The target is an FeS cluster biogenesis domain-containing protein from Actinomycetota.

Target sequence: MDTDTAVLTVTPKAARKAHALAEKEGRPDAALRLRVVAGGCSGFSYELSFTDAPEPDDHVIEVEGFRVLVDPRSAPIVRGSTLEFNDALLGGGLKVLNPQATHECACGESFSI

Starting minibinder sequence: SAARAALIEAVAENADEFADFYDTPMTRENRELVADQIIRVMAVRGGGPPSDAEIRAVAEELRRDPARIIARYLLFPPQQ

Predicted starting complex, target first:
């Protein structure tokens, strides 16, 4: 695997949408954690959550003053992915586009490599 | 259904929050689409259609904290 590939690219729009929502919840300094967990129909799924507690080993992606965190275990699985935002009212929201994924579940939240 | 109507009304009462999130006005049609998307996410996560009581509970929570409902159901929904 190419170790020079960025762990995650976060589009400015994705960062702005997450940041605005954190602010509205009264947590303007929260970061967004992307984590790969075991589960789902394809073996892995993504978990996105806001956190006030970054860990020292986190990969930090900062875009427009907002931080997205990827833990060291998740990093090799998501390496090369893009976090983007889709405006559609049906099926929109944050999307993780992972070029390593060889199969994605119909639900869109699970994958395998 | 009356539960779905209650959720649509909660979206309407907080239309500015949803319009800001989607960068789109909350027309009558868009309020229904947002409510239906929330119900769809509830159904996917719960493995079947949510009950009327569950829909009403979300509508009531939406009235109190629309940003939390957006974060929970709309920020990172399943693709289905």
């Amino acid at each position: 695997m190419d170790t020079d590939t960025a762990v995650l690219t976060v589009t400015p729009k994705a960062a702005r949408k997450a940041h605005a929502l954190a602010e509205k919840e009264g947590r303007p300094d929260a970061a967004l954690r992307l984590r790969v967990v075991a589960g789902g129909c394809s073996g892995f799924s993504y978990e996105l959550s806001f956190t006030d507690a970054p860990e020292p080993d986190d990969h930090v992606i900062e875009v427009e003053g907002f931080r997205v965190l990827v833990d060291p275990r998740s990093a090799p699985i998501v390496r090369g992915s893009t976090l983007e935002f889709n405006d559609a009212l049906l099926g929109g929201g944050l999307k993780v586009l992972n070029p390593q994924a060889t199969h994605e579940c119909a639900c869109g939240e699970s994958f395998s490599i | 259904s009356a539960a779905r109507a209650a959720l649509i009304e909660a979206v309407a009462e907080n239309a500015d929050e949803f319009a800001d999130f989607y960068d789109t006005p909350m027309t009558r049609e868009n309020r229904e689409l947002v409510a239906d998307q929330i119900i769809r996410v509830m159904a996917v996560r719960g493995g079947g259609p949510p009950s009327d009581a569950e829909i009403r509970a979300v509508a009531e929570e939406l009235r109190r904290d629309p940003a939390r409902i957006i974060a929970r159901y709309l920020l990172f929904p399943p693709q289905q």

All structures and binding outcomes described here were computed, not measured.

## Mutant 1

The binder took four replacements: Q to I at position 37, F to K at 76, P to R at 78 and Q to I at 80. Predicted binding was far weaker, and no reliable pose emerged. The original F76 had rested against target Y46, L48 and L94. Lysine probably suited that hydrophobic patch poorly, although the other replacements may have contributed.

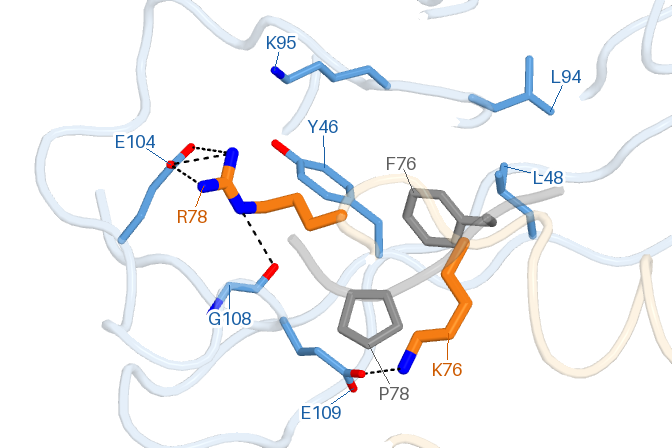
F to K at 76 and P to R at 78 near target Y46, L48, L94 and E109, with old side chains gray, new ones orange and target residues blue. The close-ups each come from a single predicted structure, whose polar contacts are dashed; a bond that most other predictions lack is treated as absent in the text.

## Mutant 2

Changing F to Q at position 21 gave a far poorer predicted binder. Binder F21 had contacted target F85 and hydrogen-bonded through its backbone to target K17. The mutant could not be placed with confidence, suggesting that the phenyl ring helped anchor the first helix.

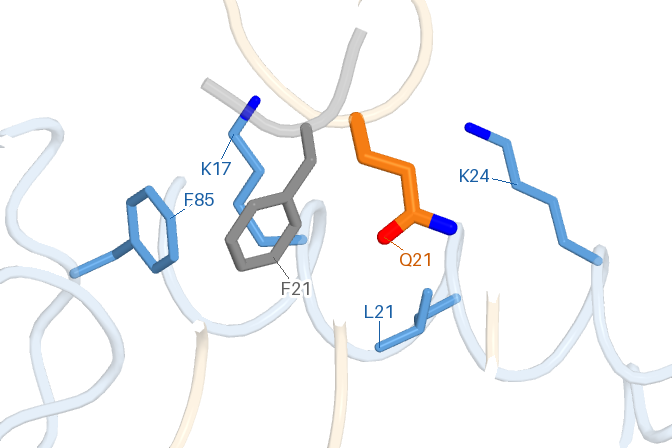
F to Q at 21, overlaid on the earlier pose, with target K17 and F85.

## Mutant 3

This mutant combined E to D at position 17, Y to R at 22, D to N at 23 and L to M at 75, and ranked far lower. Binder D17 kept a salt bridge to target K24, but neutral N23 gave up the one to target K17. Binder M75 still met target L21 and L94 while losing F50. The whole pose shifted, and no single replacement could be blamed.

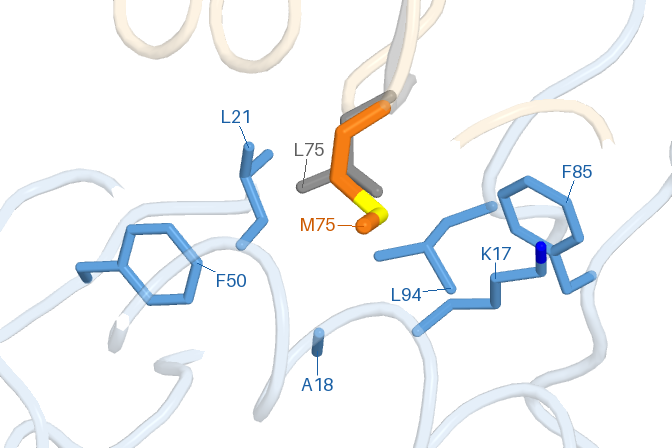
L to M at 75 among target K17, L21, F50, F85 and L94.

## Mutant 4

With F to H at position 21, computed binding went down sharply. Histidine preserved the contacts with target F85 and K17, so these did not explain the drop. Together with the glutamine result, this suggested a need for a hydrophobic side chain, which a smaller, more polar ring did not meet.

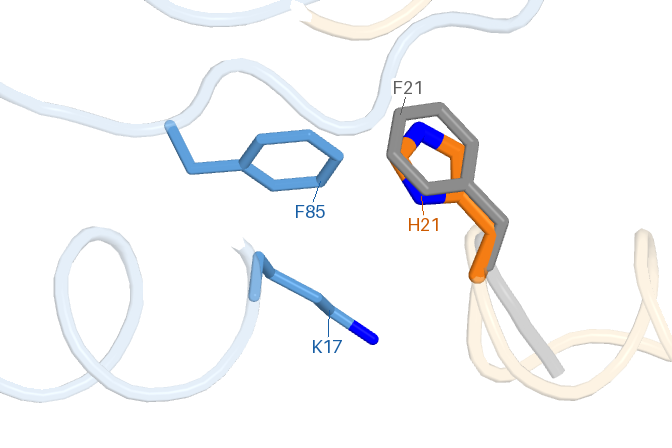
F to H at 21 beside target K17 and F85.

## Mutant 5

Predicted binding was weaker after L to F at position 75. Like leucine, the ring touched target L21, F50 and L94, and it also reached A18. Nearby, binder P77 lost target G92. The bulkier, more rigid side chain may have fitted less comfortably despite its added reach.

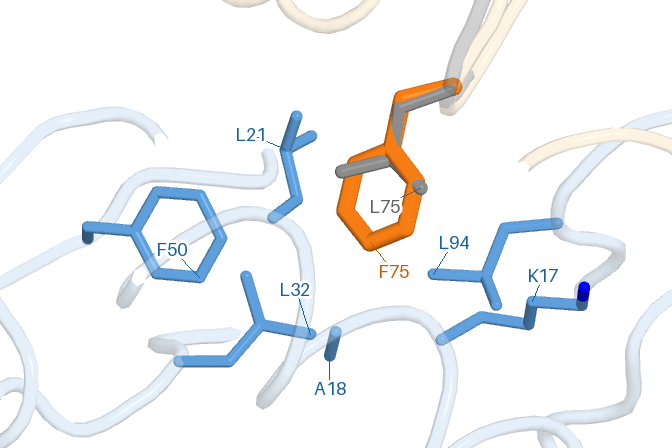
L to F at 75 among target A18, L21, F50 and L94.

## Mutant 6

The replacement A to V at position 67 ranked higher than the starting design. Alanine had touched only target K24, whereas valine also met L21 and E25. Its extra methyl groups probably filled space against this target helix. The mutant became the best design so far, and V67 was carried forward.

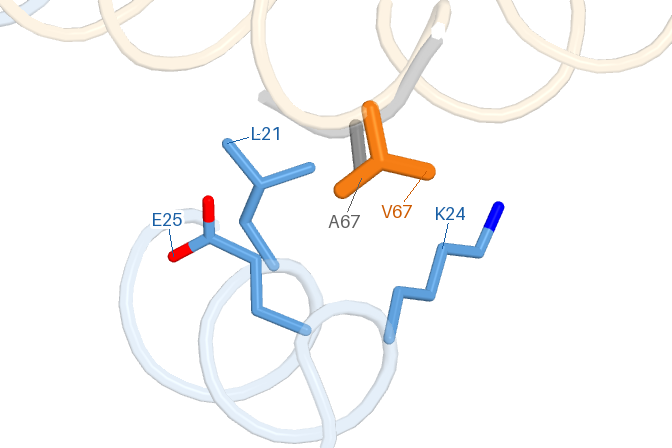
A to V at 67 against target L21, K24 and E25.

## Mutant 7

Changing Q to N at position 80 left computed binding about the same, and it was not kept. In the best design so far, binder Q80 lay against target E104. Asparagine hydrogen-bonded to that residue and retained a backbone bond to target G108, so either amide seemed acceptable.

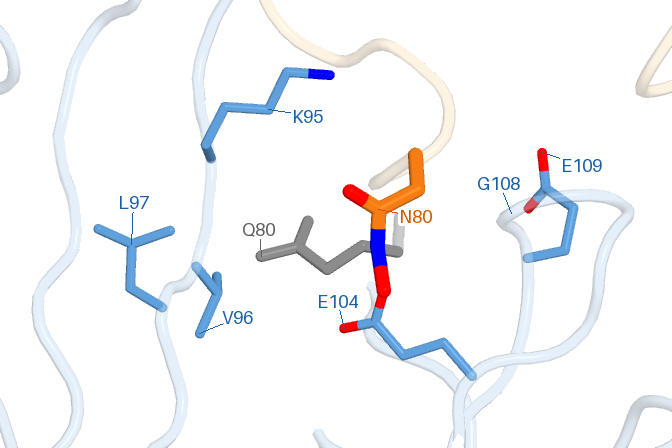
Q to N at 80 near target K95, E104 and G108.

## Mutant 8

Y to D at position 22, Q to E at 37, V to R at 67 and F to L at 76 together made a much poorer predicted binder, with no dependable pose. Charges had arrived at positions facing target L89, L90 and L21, and the ring spanning target L32, L48, S49, F50 and L94 was gone. Any of these changes could have disrupted hydrophobic packing.

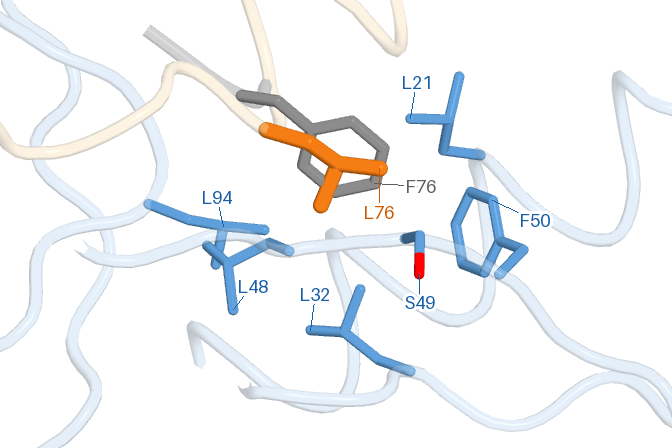
F to L at 76 with target L32, L48, F50 and L94.

## Mutant 9

The replacements were Y to H at position 22, T to I at 24, Q to N at 37 and A to Q at 71. Predicted binding was stronger, and all four joined V67 in the best design so far. Binder N37 added target L89 while keeping L90 and a hydrogen bond to the G91 backbone. Binder Q71 extended beyond target L21 to F50. Binder H22 still met target L89, which binder I24 only grazed. The wider contacts at 37 and 71 were plausible contributors, but neither replacement was tested alone.

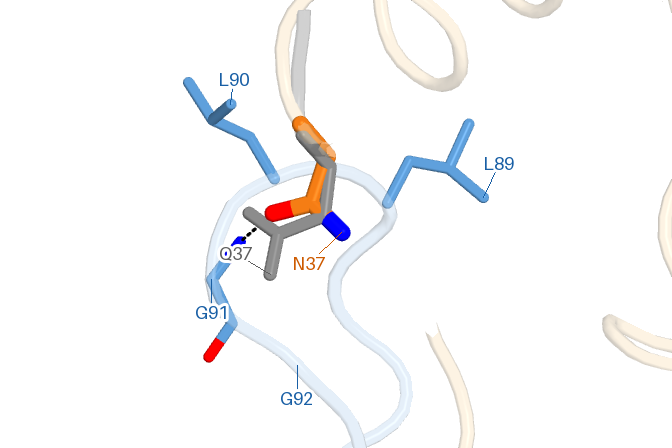
Q to N at 37 beside target L89, L90 and G91.

## Mutant 10

After N to Q at position 37, V to R at 67, Q to L at 71 and F to L at 76, the design ranked far lower. Binder L76 retained only target L48 from the ring's broad patch, R67 lost target L21 and E25, and Q37 lost target L89. Binder L71 kept glutamine's partners. Reduced packing was a likely cause, though each replacement's share was unclear.

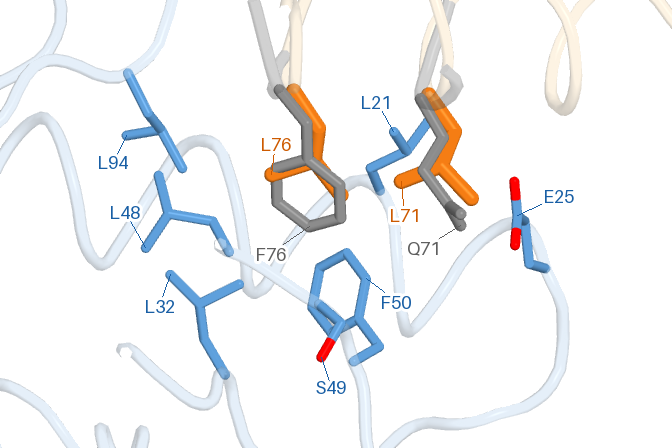
F to L at 76 and Q to L at 71 with target L21, L48, F50 and L94.

## Mutant 11

On its own, Q to L at position 71 made predicted binding much weaker. Leucine kept target L21 but traded F50 for E25, while binder V67 lost target L21 and binder L75 lost target K17 and A18. The branched side chain may have unsettled its helix. Losing target F50 was an incomplete explanation, since the original alanine had not reached it either.

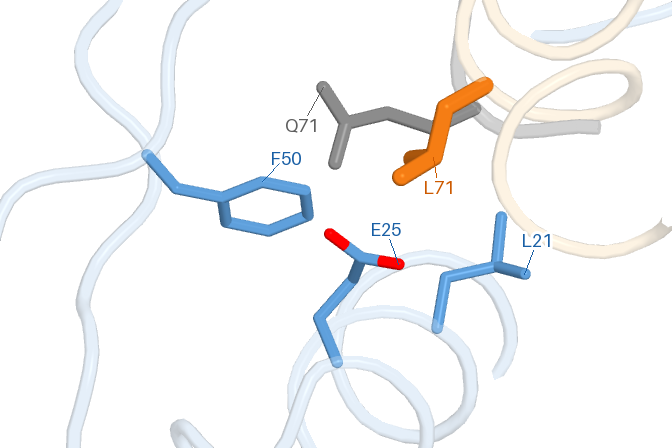
Q to L at 71 near target L21, E25 and F50.

## Mutant 12

F to H at position 76 sent computed binding steeply down. Histidine kept target L48 and hydrogen-bonded to the L94 backbone, but no longer reached L32, S49 or F50. The new polar bond apparently could not compensate for leaving this largely hydrophobic patch uncovered.

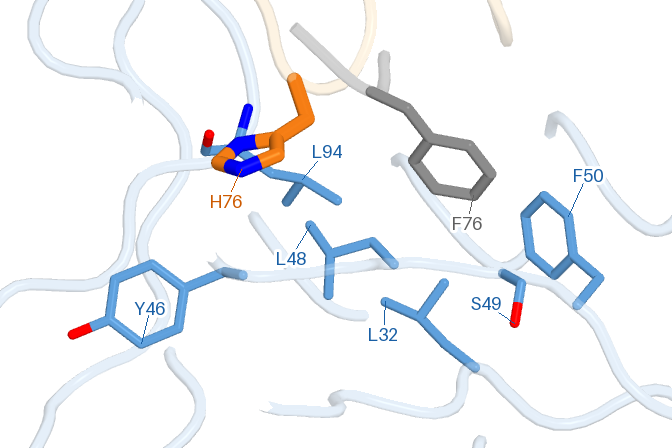
F to H at 76 among target L32, L48, F50 and L94.

## Mutant 13

The mutant with Q to R at position 79 was a poorer predicted binder. Binder Q79 had lain against target Y46 and hydrogen-bonded to S45 and the backbones of L94 and V96. Arginine merely touched target S45, suggesting that the amide's length and bonding geometry suited these strands better.

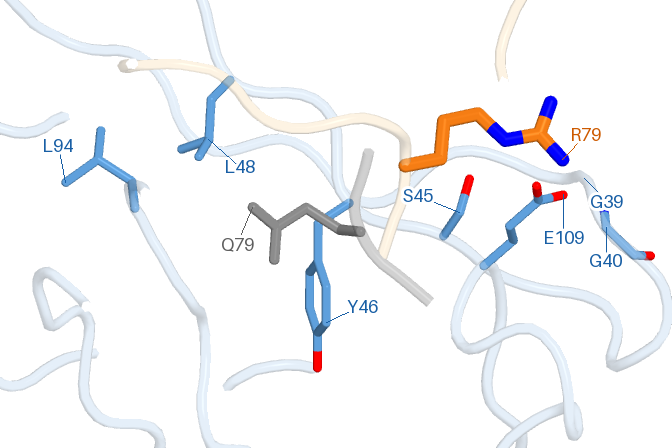
Q to R at 79 near target S45, Y46 and L94.

## Mutant 14

Combining I to V at position 8, R to E at 28, N to Q at 37 and V to A at 67 made predicted binding far weaker. The reversions cost contact with target L89 at position 37, and with target L21 and E25 at 67, consistent with valine's earlier benefit. Positions 8 and 28 had no lasting target contact, though indirect effects remained possible.

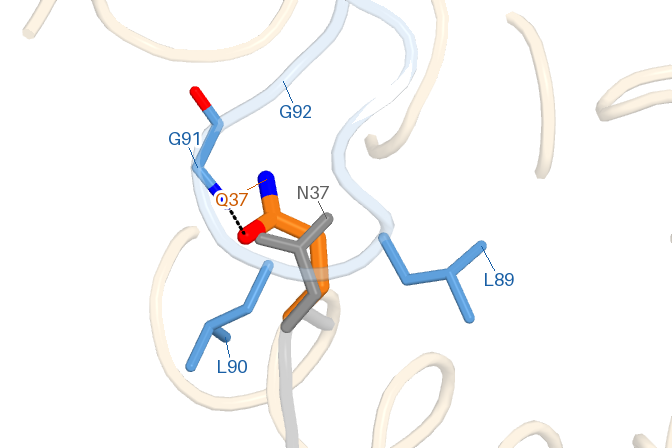
N to Q at 37 beside target L89, L90 and G91.

## Mutant 15

With D to E at position 20, the mutant ranked about level with the best design so far and was not adopted. Both acids formed a salt bridge with target K24, whose flexible side chain probably accommodated the difference in length.

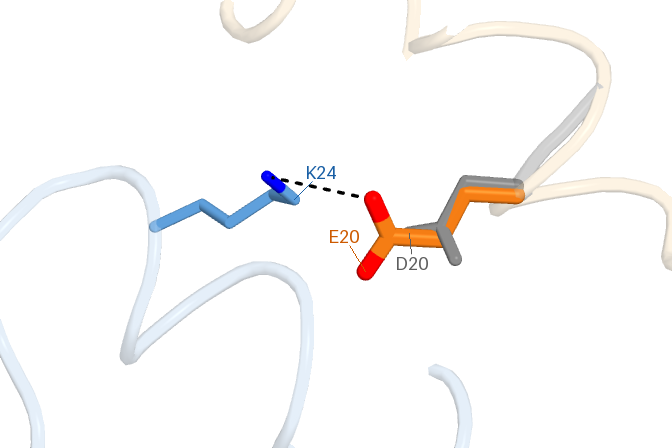
D to E at 20 beside target K24.

## Mutant 16

This mutant carried E to K at position 17, V to M at 34, L to Q at 75 and Q to V at 79. Computed binding fell greatly, and the pose was uncertain. Lysine removed an acidic partner of target K24, glutamine brought polarity to the site beside target L21 and F50, and valine lacked the amide of binder Q79. Each was a possible cause.

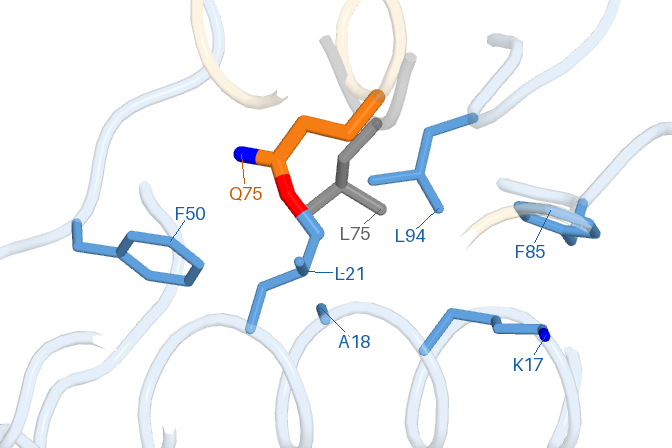
L to Q at 75 with target L21, F50 and L94.

## Mutant 17

D to W at position 20, F to H at 21, N to L at 30 and L to S at 74 yielded a design that ranked far lower and had no convincing pose. Histidine at 21 had already been damaging alone, and tryptophan at 20 could not form the salt bridge to target K24, possibly adding to the loss.

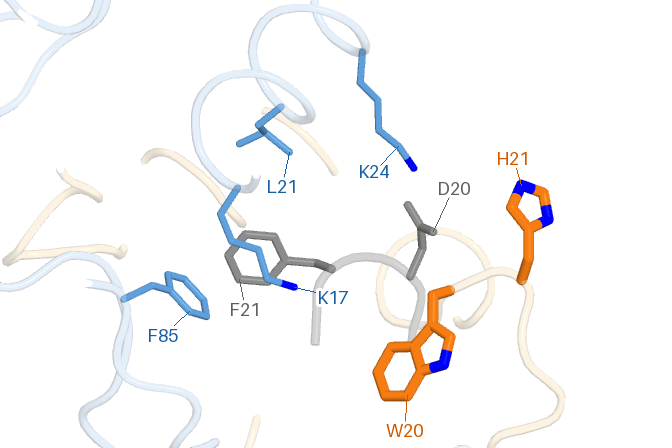
F to H at 21 and D to W at 20, overlaid on the earlier pose, with target K17, K24 and F85.

## What the predictions favored

Mutant 9 was the best design overall and a far better predicted binder than the start. It carried Y to H at position 22, T to I at 24, Q to N at 37, A to V at 67 and A to Q at 71.

Final sequence: SAARAALIEAVAENADEFADFHDIPMTRENRELVADNIIRVMAVRGGGPPSDAEIRAVAEELRRDPVRIIQRYLLFPPQQ

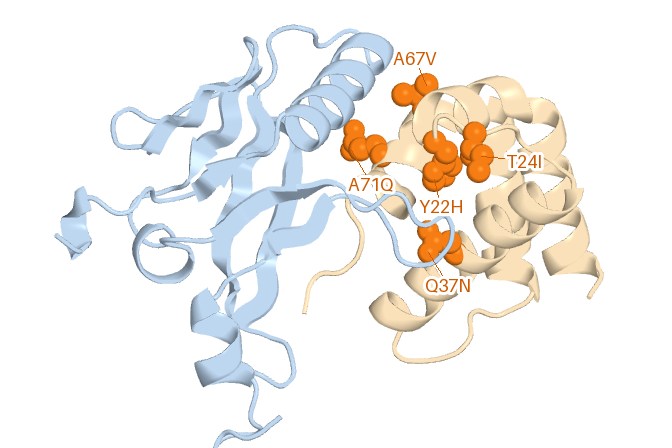
The final complex, with the target pale blue, the binder pale orange and side chains that differ from the start as orange spheres.

The predictions favored hydrophobic anchors of particular shapes: phenylalanine at binder position 21 against target F85, leucine at 75 among target L21, F50 and L94, and phenylalanine at 76 across target L32, L48, F50 and L94. Valine was preferred to alanine at 67, against the target helix bearing L21.

Around these anchors, the favored design used amides: glutamine at 71 beside target F50, glutamine at 79 bonding to the target's strands and, less certainly, asparagine at 37 on the target's L89 loop. Acids at 17, 20 and 23 paired with target K24 and K17, and conservative replacements were tolerated at 20 and 80.

The predictions argued against polar side chains at 21 or 76, even histidine, and against phenylalanine at 75, leucine at 71 and arginine at 79. Added bulk or hydrophobicity appeared useful only where it fitted the target's surface.